Fitting a nanobody to a charged helical surface

A helical surface that mixes acidic, basic, small and greasy side chains poses a chemical problem. A binder must cover the nonpolar patches while replacing the water it strips from the polar groups. Here that surface belongs to an XRE family transcriptional regulator from Micrococcales, and the binder is a nanobody. All structures and outcomes below come from computational prediction and assessment of the interface, not from measurement.

The target sequence is: MDHINTKQISDKVASAIARNDRSLASVAEAVGIPKTTFNRKINGRTDFYMGELIAIAVALGVGLDEFVPDNVPMHVRAAA

The starting nanobody is: QVQLVESGGGSVQAGGSLRLSCAASGQTSSIRVMGWFRQAPGKEREGVAALFRRIGDAYYADSVKGRFTVSLDNAKNTVYLQMNSLKPEDTALYYCAAAINIGSNLYSAAAYDYWGQGTQVTVSA

Predicted complex (target, then binder):
Amino acid sequence: MDHINTKQISDKVASAIARNDRSLASVAEAVGIPKTTFNRKINGRTDFYMGELIAIAVALGVGLDEFVPDNVPMHVRAAA
Amino acid sequence: QVQLVESGGGSVQAGGSLRLSCAASGQTSSIRVMGWFRQAPGKEREGVAALFRRIGDAYYADSVKGRFTVSLDNAKNTVYLQMNSLKPEDTALYYCAAAINIGSNLYSAAAYDYWGQGTQVTVSA
Repeated sequence: MDHINTKQISDKVASAIARNDRSLASVAEAVGIPKTTFNRKINGRTDFYMGELIAIAVALGVGLDEFVPDNVPMHVRAAA
Repeated sequence: QVQLVESGGGSVQAGGSLRLSCAASGQTSSIRVMGWFRQAPGKEREGVAALFRRIGDAYYADSVKGRFTVSLDNAKNTVYLQMNSLKPEDTALYYCAAAINIGSNLYSAAAYDYWGQGTQVTVSA
């Protein structure tokens, strides 16, 4: 199974963190992910779990749709 | 390795526009983020704008939102910073930067692995 969407999701997460003036470390701490594990996920080496994405969205005060790649159909993006 | 060369700096009156260019060469396929920084005399280098190459997302410092636009020409491996409605406060040495891995806050200079030499922008009242 190809993990192409993992890299796009990781980029979306990194972009959202940057736009909200947070450090990777502060977000990782806020959501309870060890810094090393968070760095691996943010660099696309392993996937974020859905629960982790939800927690990051809450920590940033953004909608979960922020983490959905642009090539995903509109009905999926709206439900997120 | 990646090399970055900025161009397009110059002098302009307040309200004017300039477009900066940053040409990347070398192992450019590894670049995840292209960023623009600036440093005014006596101040710390600050993040201005950045663009995520794979997804096209851009972000901007609050001080430049609505006035500056970052864009990418993949065919030329060149990122641009279009600066409109320039103010004297925008006067600074502007740097292009590139990040291979994301390990810290992307507004921080420490997040970027490669840097250009800088191009001067001067905005007179």

Residues are numbered sequentially along each chain, not by an antibody scheme. Mutations are always in the binder, and each trial is made on and compared with the incumbent, the best design so far.

In the binder's CDR2 loop, Arg54 rests on target Lys7 and forms a salt bridge with Asp11, while Tyr59 lies against target Arg19. Is R54T with Y59Q a good idea or a bad one? A bad one: predicted binding drops, and the starting design stays. No reliable pose emerges, so the new contacts are unknown. Losing the charge pair is a plausible cause, but either mutation could be responsible.

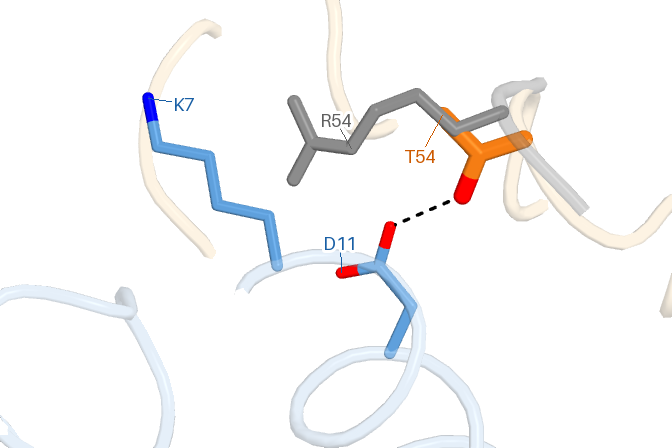
R54T is shown near target Lys7 and Asp11, with the old side chain gray, the new one orange and target residues blue. In every panel, a dashed line is a polar contact in that particular model; the discussion ignores those that don't recur across predictions.

Is Y59H alone, replacing the ring that leans on target Arg19, a help, a hindrance or neither? A large help in the prediction, and this design becomes the incumbent. His59 hydrogen-bonds to target Ser15 and packs against Ser15, Ala18 and Arg19. Elsewhere, binder Arg32 engages target Asn43 more closely, and binder Asn101 gains a hydrogen bond to target Arg45. The smaller ring probably sits more snugly against the helix.

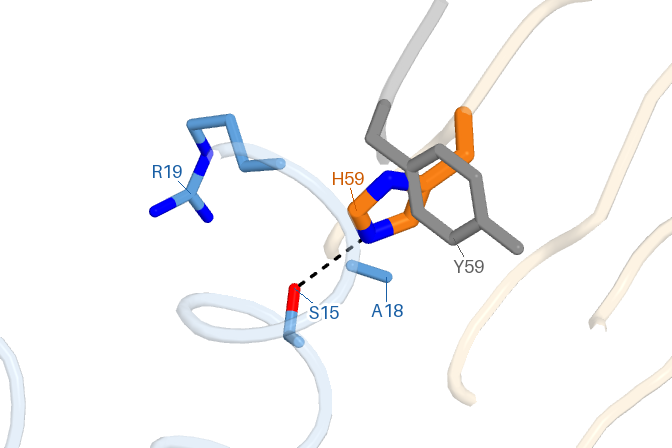
Y59H is shown with target Ser15, Ala18 and Arg19.

In CDR3, binder Asn101 packs on target Asn43 and hydrogen-bonds to Arg45, while binder Ser104 only grazes target Leu24. What do N101Q and S104L do to the interaction? They loosen it greatly in the model and are dropped. Leu104 does settle against Leu24, but Gln101 hardly reaches either former partner. The new hydrophobic contact evidently does not ensure a better interface, though the blame cannot be divided.

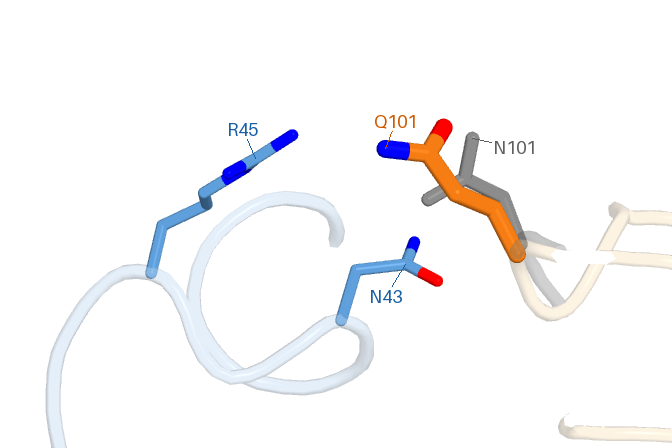
N101Q is shown with target Asn43 and Arg45.

Binder His59 lies across target Ser15, Ala18 and Arg19, and Leu106 in CDR3 also touches Ala18. Is H59Y with L106V a good idea? No, predicted affinity falls sharply, and the incumbent stays. Tyr59 hydrogen-bonds to Ser15 and Arg19, but neither it nor the shorter Val106 holds Ala18. Binder Asp57 also loses its salt bridge to Arg19. Uncovering the alanine while disturbing that charge pair may explain the loss.

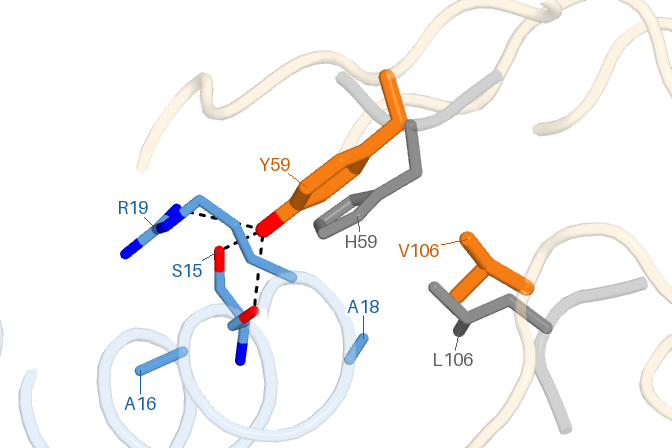
H59Y and L106V are shown with target Ser15, Ala16, Ala18 and Arg19.

Binder Arg32, in CDR1, pairs with target Asp11 and hydrogen-bonds to Ser10, Asn43 and the backbone of Ile42. Binder Asp57 bonds to target Ser15 and pairs with Arg19. What is the verdict on R32Q with D57G? A severe hindrance to predicted binding, so neither is kept. The model cannot place this nanobody with confidence. Both mutations remove a charge that complements the target, which probably matters, although neither is tested alone.

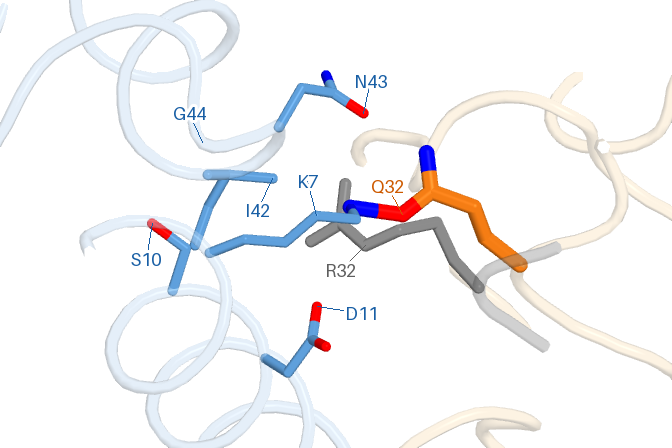
R32Q is shown with target Lys7, Ser10, Asp11, Ile42, Asn43 and Gly44.

Beside binder Arg32's partner Asp11 lie target Gln8 and Lys12, and Ile55 in CDR2 covers all of them. How do R32K and I55S affect the interaction? They are predicted to loosen it, and the incumbent stands. Lys32 merely rests on target Asn43, with no salt bridge. Ser55 touches Asp11 and Lys12 and bonds to Asp11 through its backbone, but leaves Gln8. Either the lost charge pair or the thinner nonpolar cover could account for this.

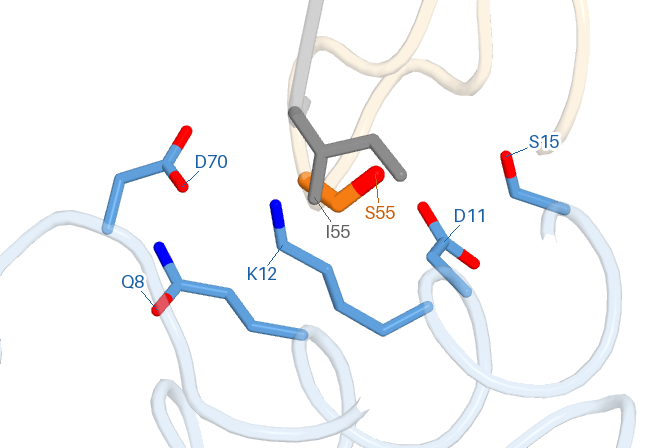
I55S is shown with target Gln8, Asp11, Lys12, Ser15 and Asp70.

Gly103 in CDR3 just brushes target Leu24, while binder His59 holds Ser15, Ala18 and Arg19. Good idea or bad: H59Y with G103N? Bad, with a steep fall in computed binding, and the pair is discarded. Asn103 finds a hydrogen bond to target Asn43. Tyr59 packs on Ala18 and Arg19 but loses Ser15, and binder Leu106 leaves Ala18. Tyrosine's earlier showing makes it the likelier culprit.

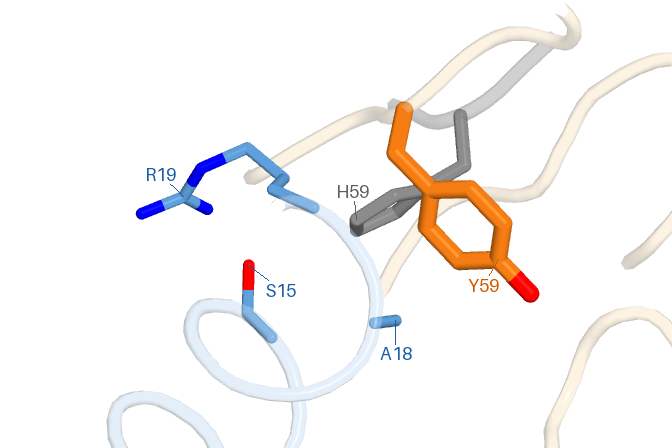
H59Y is shown with target Ser15, Ala18 and Arg19.

Does H59N, which swaps the ring on target Ser15, Ala18 and Arg19 for a small amide, help or hinder? It hinders predicted binding greatly, so histidine stays. Asn59 makes only a hydrogen bond to the backbone of Arg19, and the binder's contacts from Asn101 to Arg45 and from Leu106 to Ala18 disappear. Asparagine can mimic some of histidine's hydrogen bonding but apparently offers too little surface for packing.

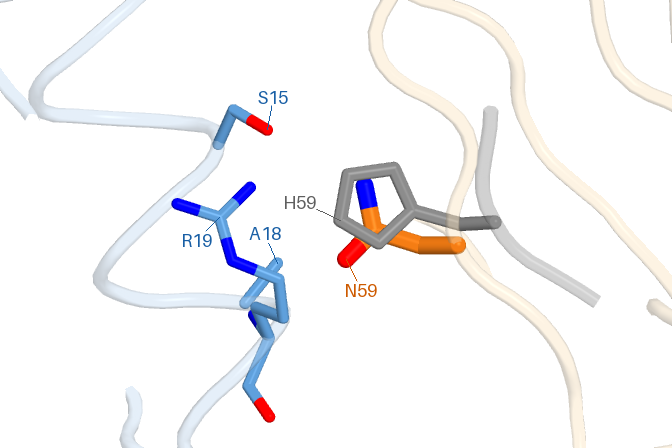
H59N is shown with target Ser15, Ala18 and Arg19.

Binder Asp57 and His59 both contact target Ser15 and Arg19, the aspartate through a salt bridge to the arginine. What happens with D57K and H59Y? The modelled interaction loosens drastically, and the incumbent remains. No dependable pose is found. Lysine would put a positive charge beside Arg19, so repulsion is a reasonable inference, but the tyrosine may contribute too.

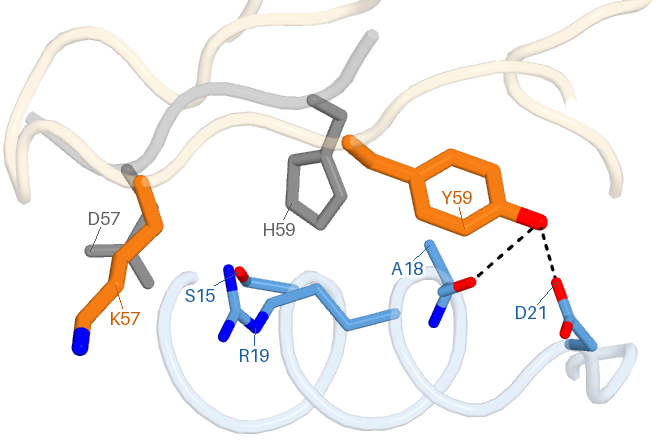
H59Y and D57K are shown with target Ser15, Ala18, Arg19 and Asp21.

Is H59L a good or a bad idea, given that binder His59 both packs on the helix and hydrogen-bonds to target Ser15? Neither, really. Predicted binding holds about steady, and histidine is retained. Leu59 packs on Ala18 and Arg19 with no hydrogen bond, while binder Phe52 slips off Asp11 and Leu106 off Ala18. This suggests that the position chiefly needs medium-sized packing bulk, with asparagine too small and polar and tyrosine too long.

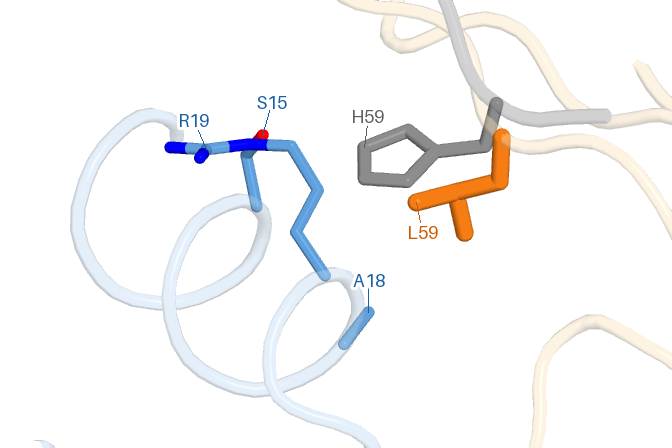
H59L is shown with target Ser15, Ala18 and Arg19.

Binder Asn101 rests on target Asn43 and bonds to Arg45. Is N101Y a help or a hindrance? The prediction shows little change either way, so the incumbent is kept. Tyr101 still packs on Asn43 but gives up the bond to Arg45. That bond may be worth little, or the ring's broader surface may make up for it.

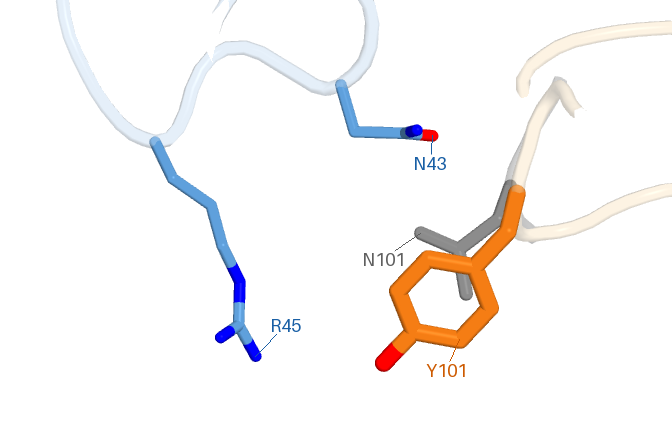
N101Y is shown with target Asn43 and Arg45.

With binder His59 on target Ser15, Ala18 and Arg19, and Asn101 on Asn43 and Arg45, what do H59D and N101W do? They greatly loosen the predicted interaction and are rejected. The complex has no trustworthy pose. Aspartate might seem suited to Arg19, but like asparagine it has little packing surface. Tryptophan may also be too large, and the two effects cannot be separated.

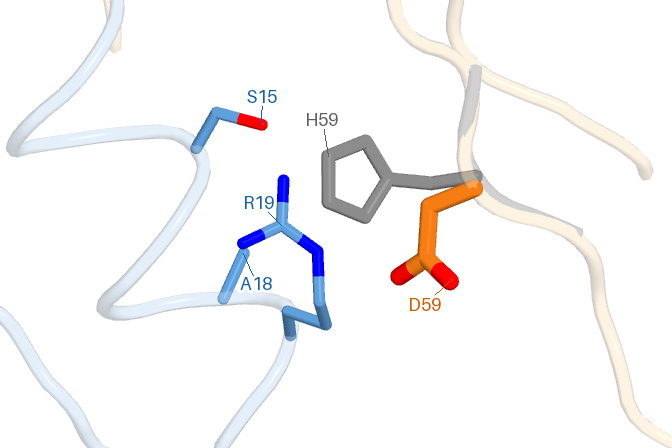
H59D is shown with target Ser15, Ala18 and Arg19, with the variant laid onto the earlier design's pose.

Binder Asn101 has a neutral hydrogen bond to target Arg45, and Gly103 hardly meets Leu24. Is N101D with G103N a good idea? Yes, predicted affinity rises, and both enter the new incumbent. Asp101 keeps the packing on target Asn43 and forms a salt bridge with Arg45. Asn103 only skims Leu24, Asn39 and Asn43, and binder Leu106 loses Ala18. The charge pair is the likelier source of the gain, though no variant isolates it.

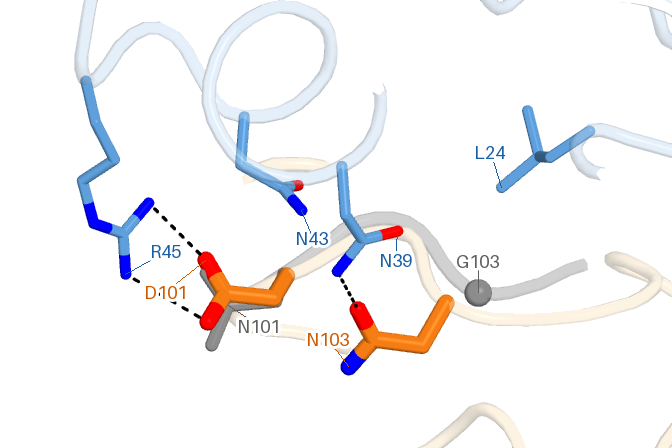
N101D and G103N are shown with target Leu24, Asn39, Asn43 and Arg45.

Binder Arg32 now bonds to target Asp11, Asn43 and the Ile42 backbone. Ile102 in CDR3 packs on target Ala14 and Ile42, and its backbone bonds to Asn43. What is the verdict on R32K with I102L? A help to computed binding, and both are carried forward. This time Lys32 keeps the Asp11 salt bridge and the Ile42 bond, while losing Asn43. Leu102 retains only the backbone bond, binder Leu106 regains Ala18, and binder Arg54 sits near the like charge of Lys7. These contacts do not readily explain the gain.

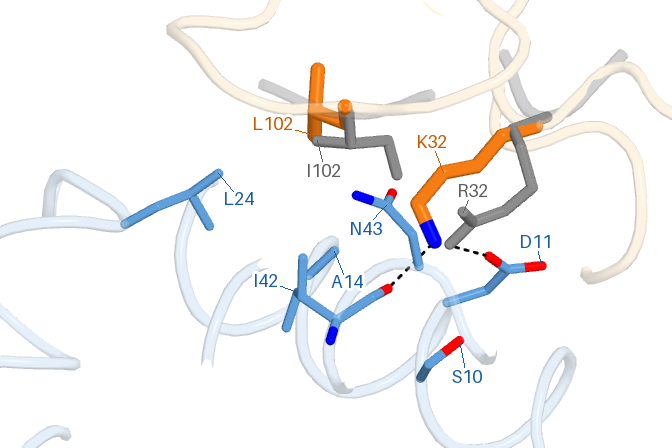
R32K and I102L are shown with target Ser10, Asp11, Ala14, Leu24, Ile42 and Asn43.

In this incumbent, binder Asp57 pairs with target Lys12 and Arg19 and bonds to Ser15, though it also lies near the acidic Asp70. His59 keeps its usual partners. What do D57K and H59Y do here? They loosen the predicted interaction severely and are set aside. Again no convincing pose appears. Any attraction between lysine and Asp70 is probably outweighed by the basic neighbours, with the tyrosine still a possible contributor.

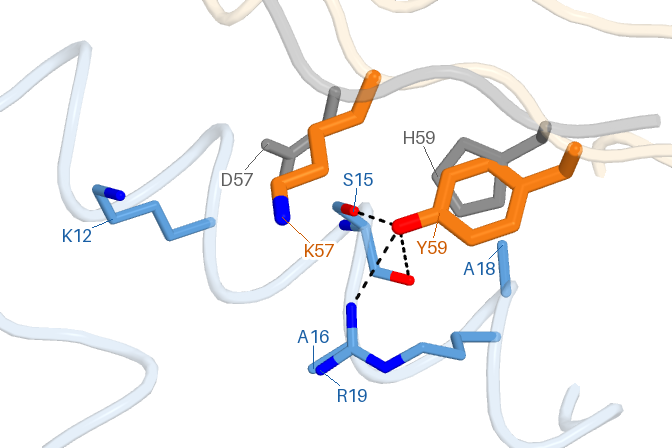
H59Y and D57K are shown with target Lys12, Ser15, Ala16, Ala18 and Arg19.

Binder Phe52, in CDR2, covers target Asp11, Ala14 and Ser15, next to Ile55 on Gln8, Asp11 and Lys12. Is F52Q with I55Q a good or a bad idea? Bad: expected binding drops heavily, and the incumbent holds. The model settles on no credible arrangement. Even polar target residues expose carbon surfaces, and flexible glutamines probably cover them less well than a ring and a branched hydrocarbon do.

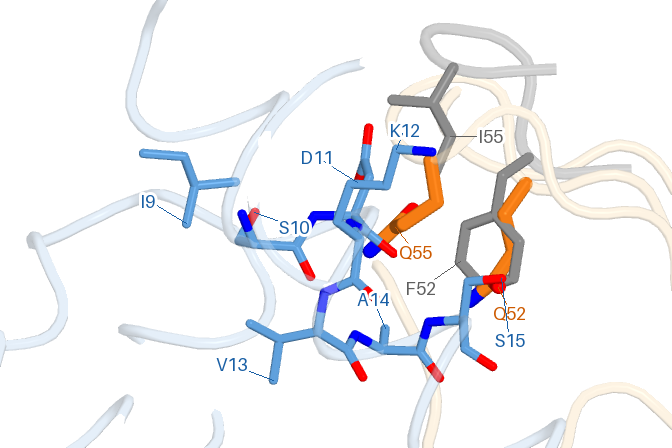
I55Q and F52Q are shown with target Ile9, Ser10, Asp11, Lys12, Val13, Ala14 and Ser15, with the variant laid onto the earlier design's pose.

Does H59Y by itself help or hinder, with binder His59 still on target Ser15, Ala18 and Arg19? It hinders predicted binding, and histidine remains. Tyr59 hydrogen-bonds to Ser15 and Arg19 but misses Ala18, and binder Phe52 loses Asp11. With the mutation isolated, the added hydrogen bonding seems unable to compensate for a poorer fit.

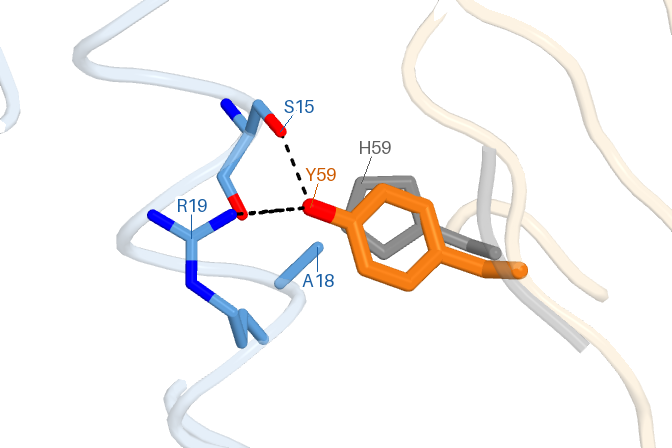
H59Y is shown with target Ser15, Ala18 and Arg19.

Binder Lys32 holds target Asp11 and the Ile42 backbone, while Arg53 in CDR2 has no lasting target contact. What do K32R and R53K do to the interaction? They loosen it in the prediction and are not adopted. Arg32 keeps both links and adds bonds to Asn43 and the Ser10 backbone, and Lys53 stays off the target. Binder Asn103 switches its hydrogen bond from target Asn43 to Asn39, and binder Arg54 gains contacts with Gln8 and the Lys7 backbone. The contacts leave the decline unexplained.

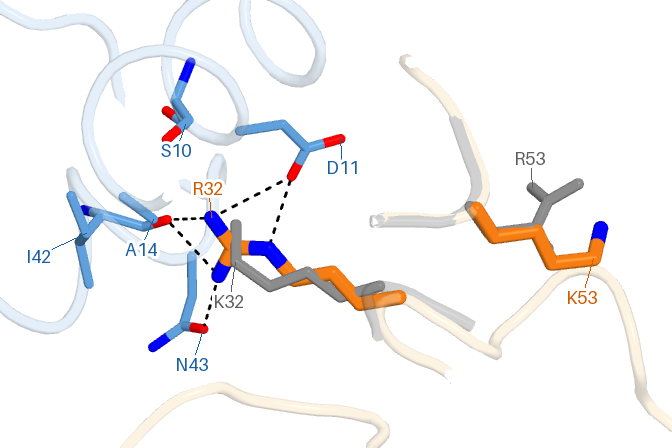
K32R and R53K are shown with target Ser10, Asp11, Ala14, Ile42 and Asn43.

The best design overall carries R32K, Y59H, N101D, I102L and G103N. Its interface is modelled with confidence, and it is predicted to bind far better than the start.

Its sequence is: QVQLVESGGGSVQAGGSLRLSCAASGQTSSIKVMGWFRQAPGKEREGVAALFRRIGDAHYADSVKGRFTVSLDNAKNTVYLQMNSLKPEDTALYYCAAAIDLNSNLYSAAAYDYWGQGTQVTVSA

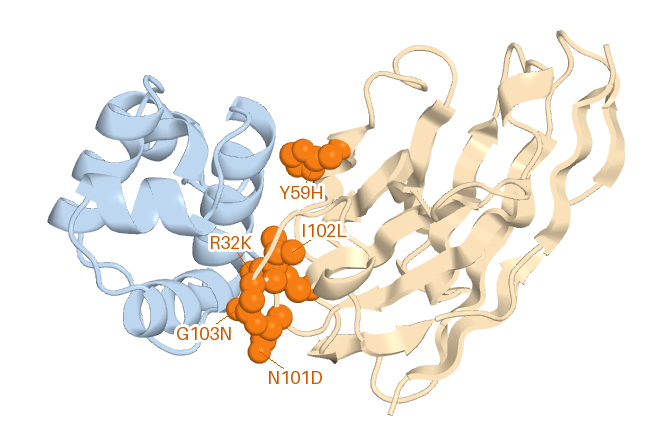
The whole final complex is shown with the target pale blue, the binder pale orange and side chains that differ from the start as orange spheres.

The predictions favor a binder that matches this target's charges and packs closely along its helix. That means positive side chains at binder positions 32 and 54 for target Asp11, aspartate at 57 for Lys12 and Arg19, and probably aspartate at 101 for Arg45. Nonpolar Phe52, Ile55 and Leu106 cover the helix from target Gln8 to Ala18, while the Leu102 backbone and Asn103 bond to target Asn43. Most of these preferences rest on paired mutations and remain tentative.

The clearest evidence is at binder position 59, where the predictions favor histidine or leucine against target Ala18 and Arg19 over long tyrosine or small, polar asparagine. They also argue against removing or reversing the matched charges, making the packing residues polar, and assuming that extra hydrogen bonds alone improve a design.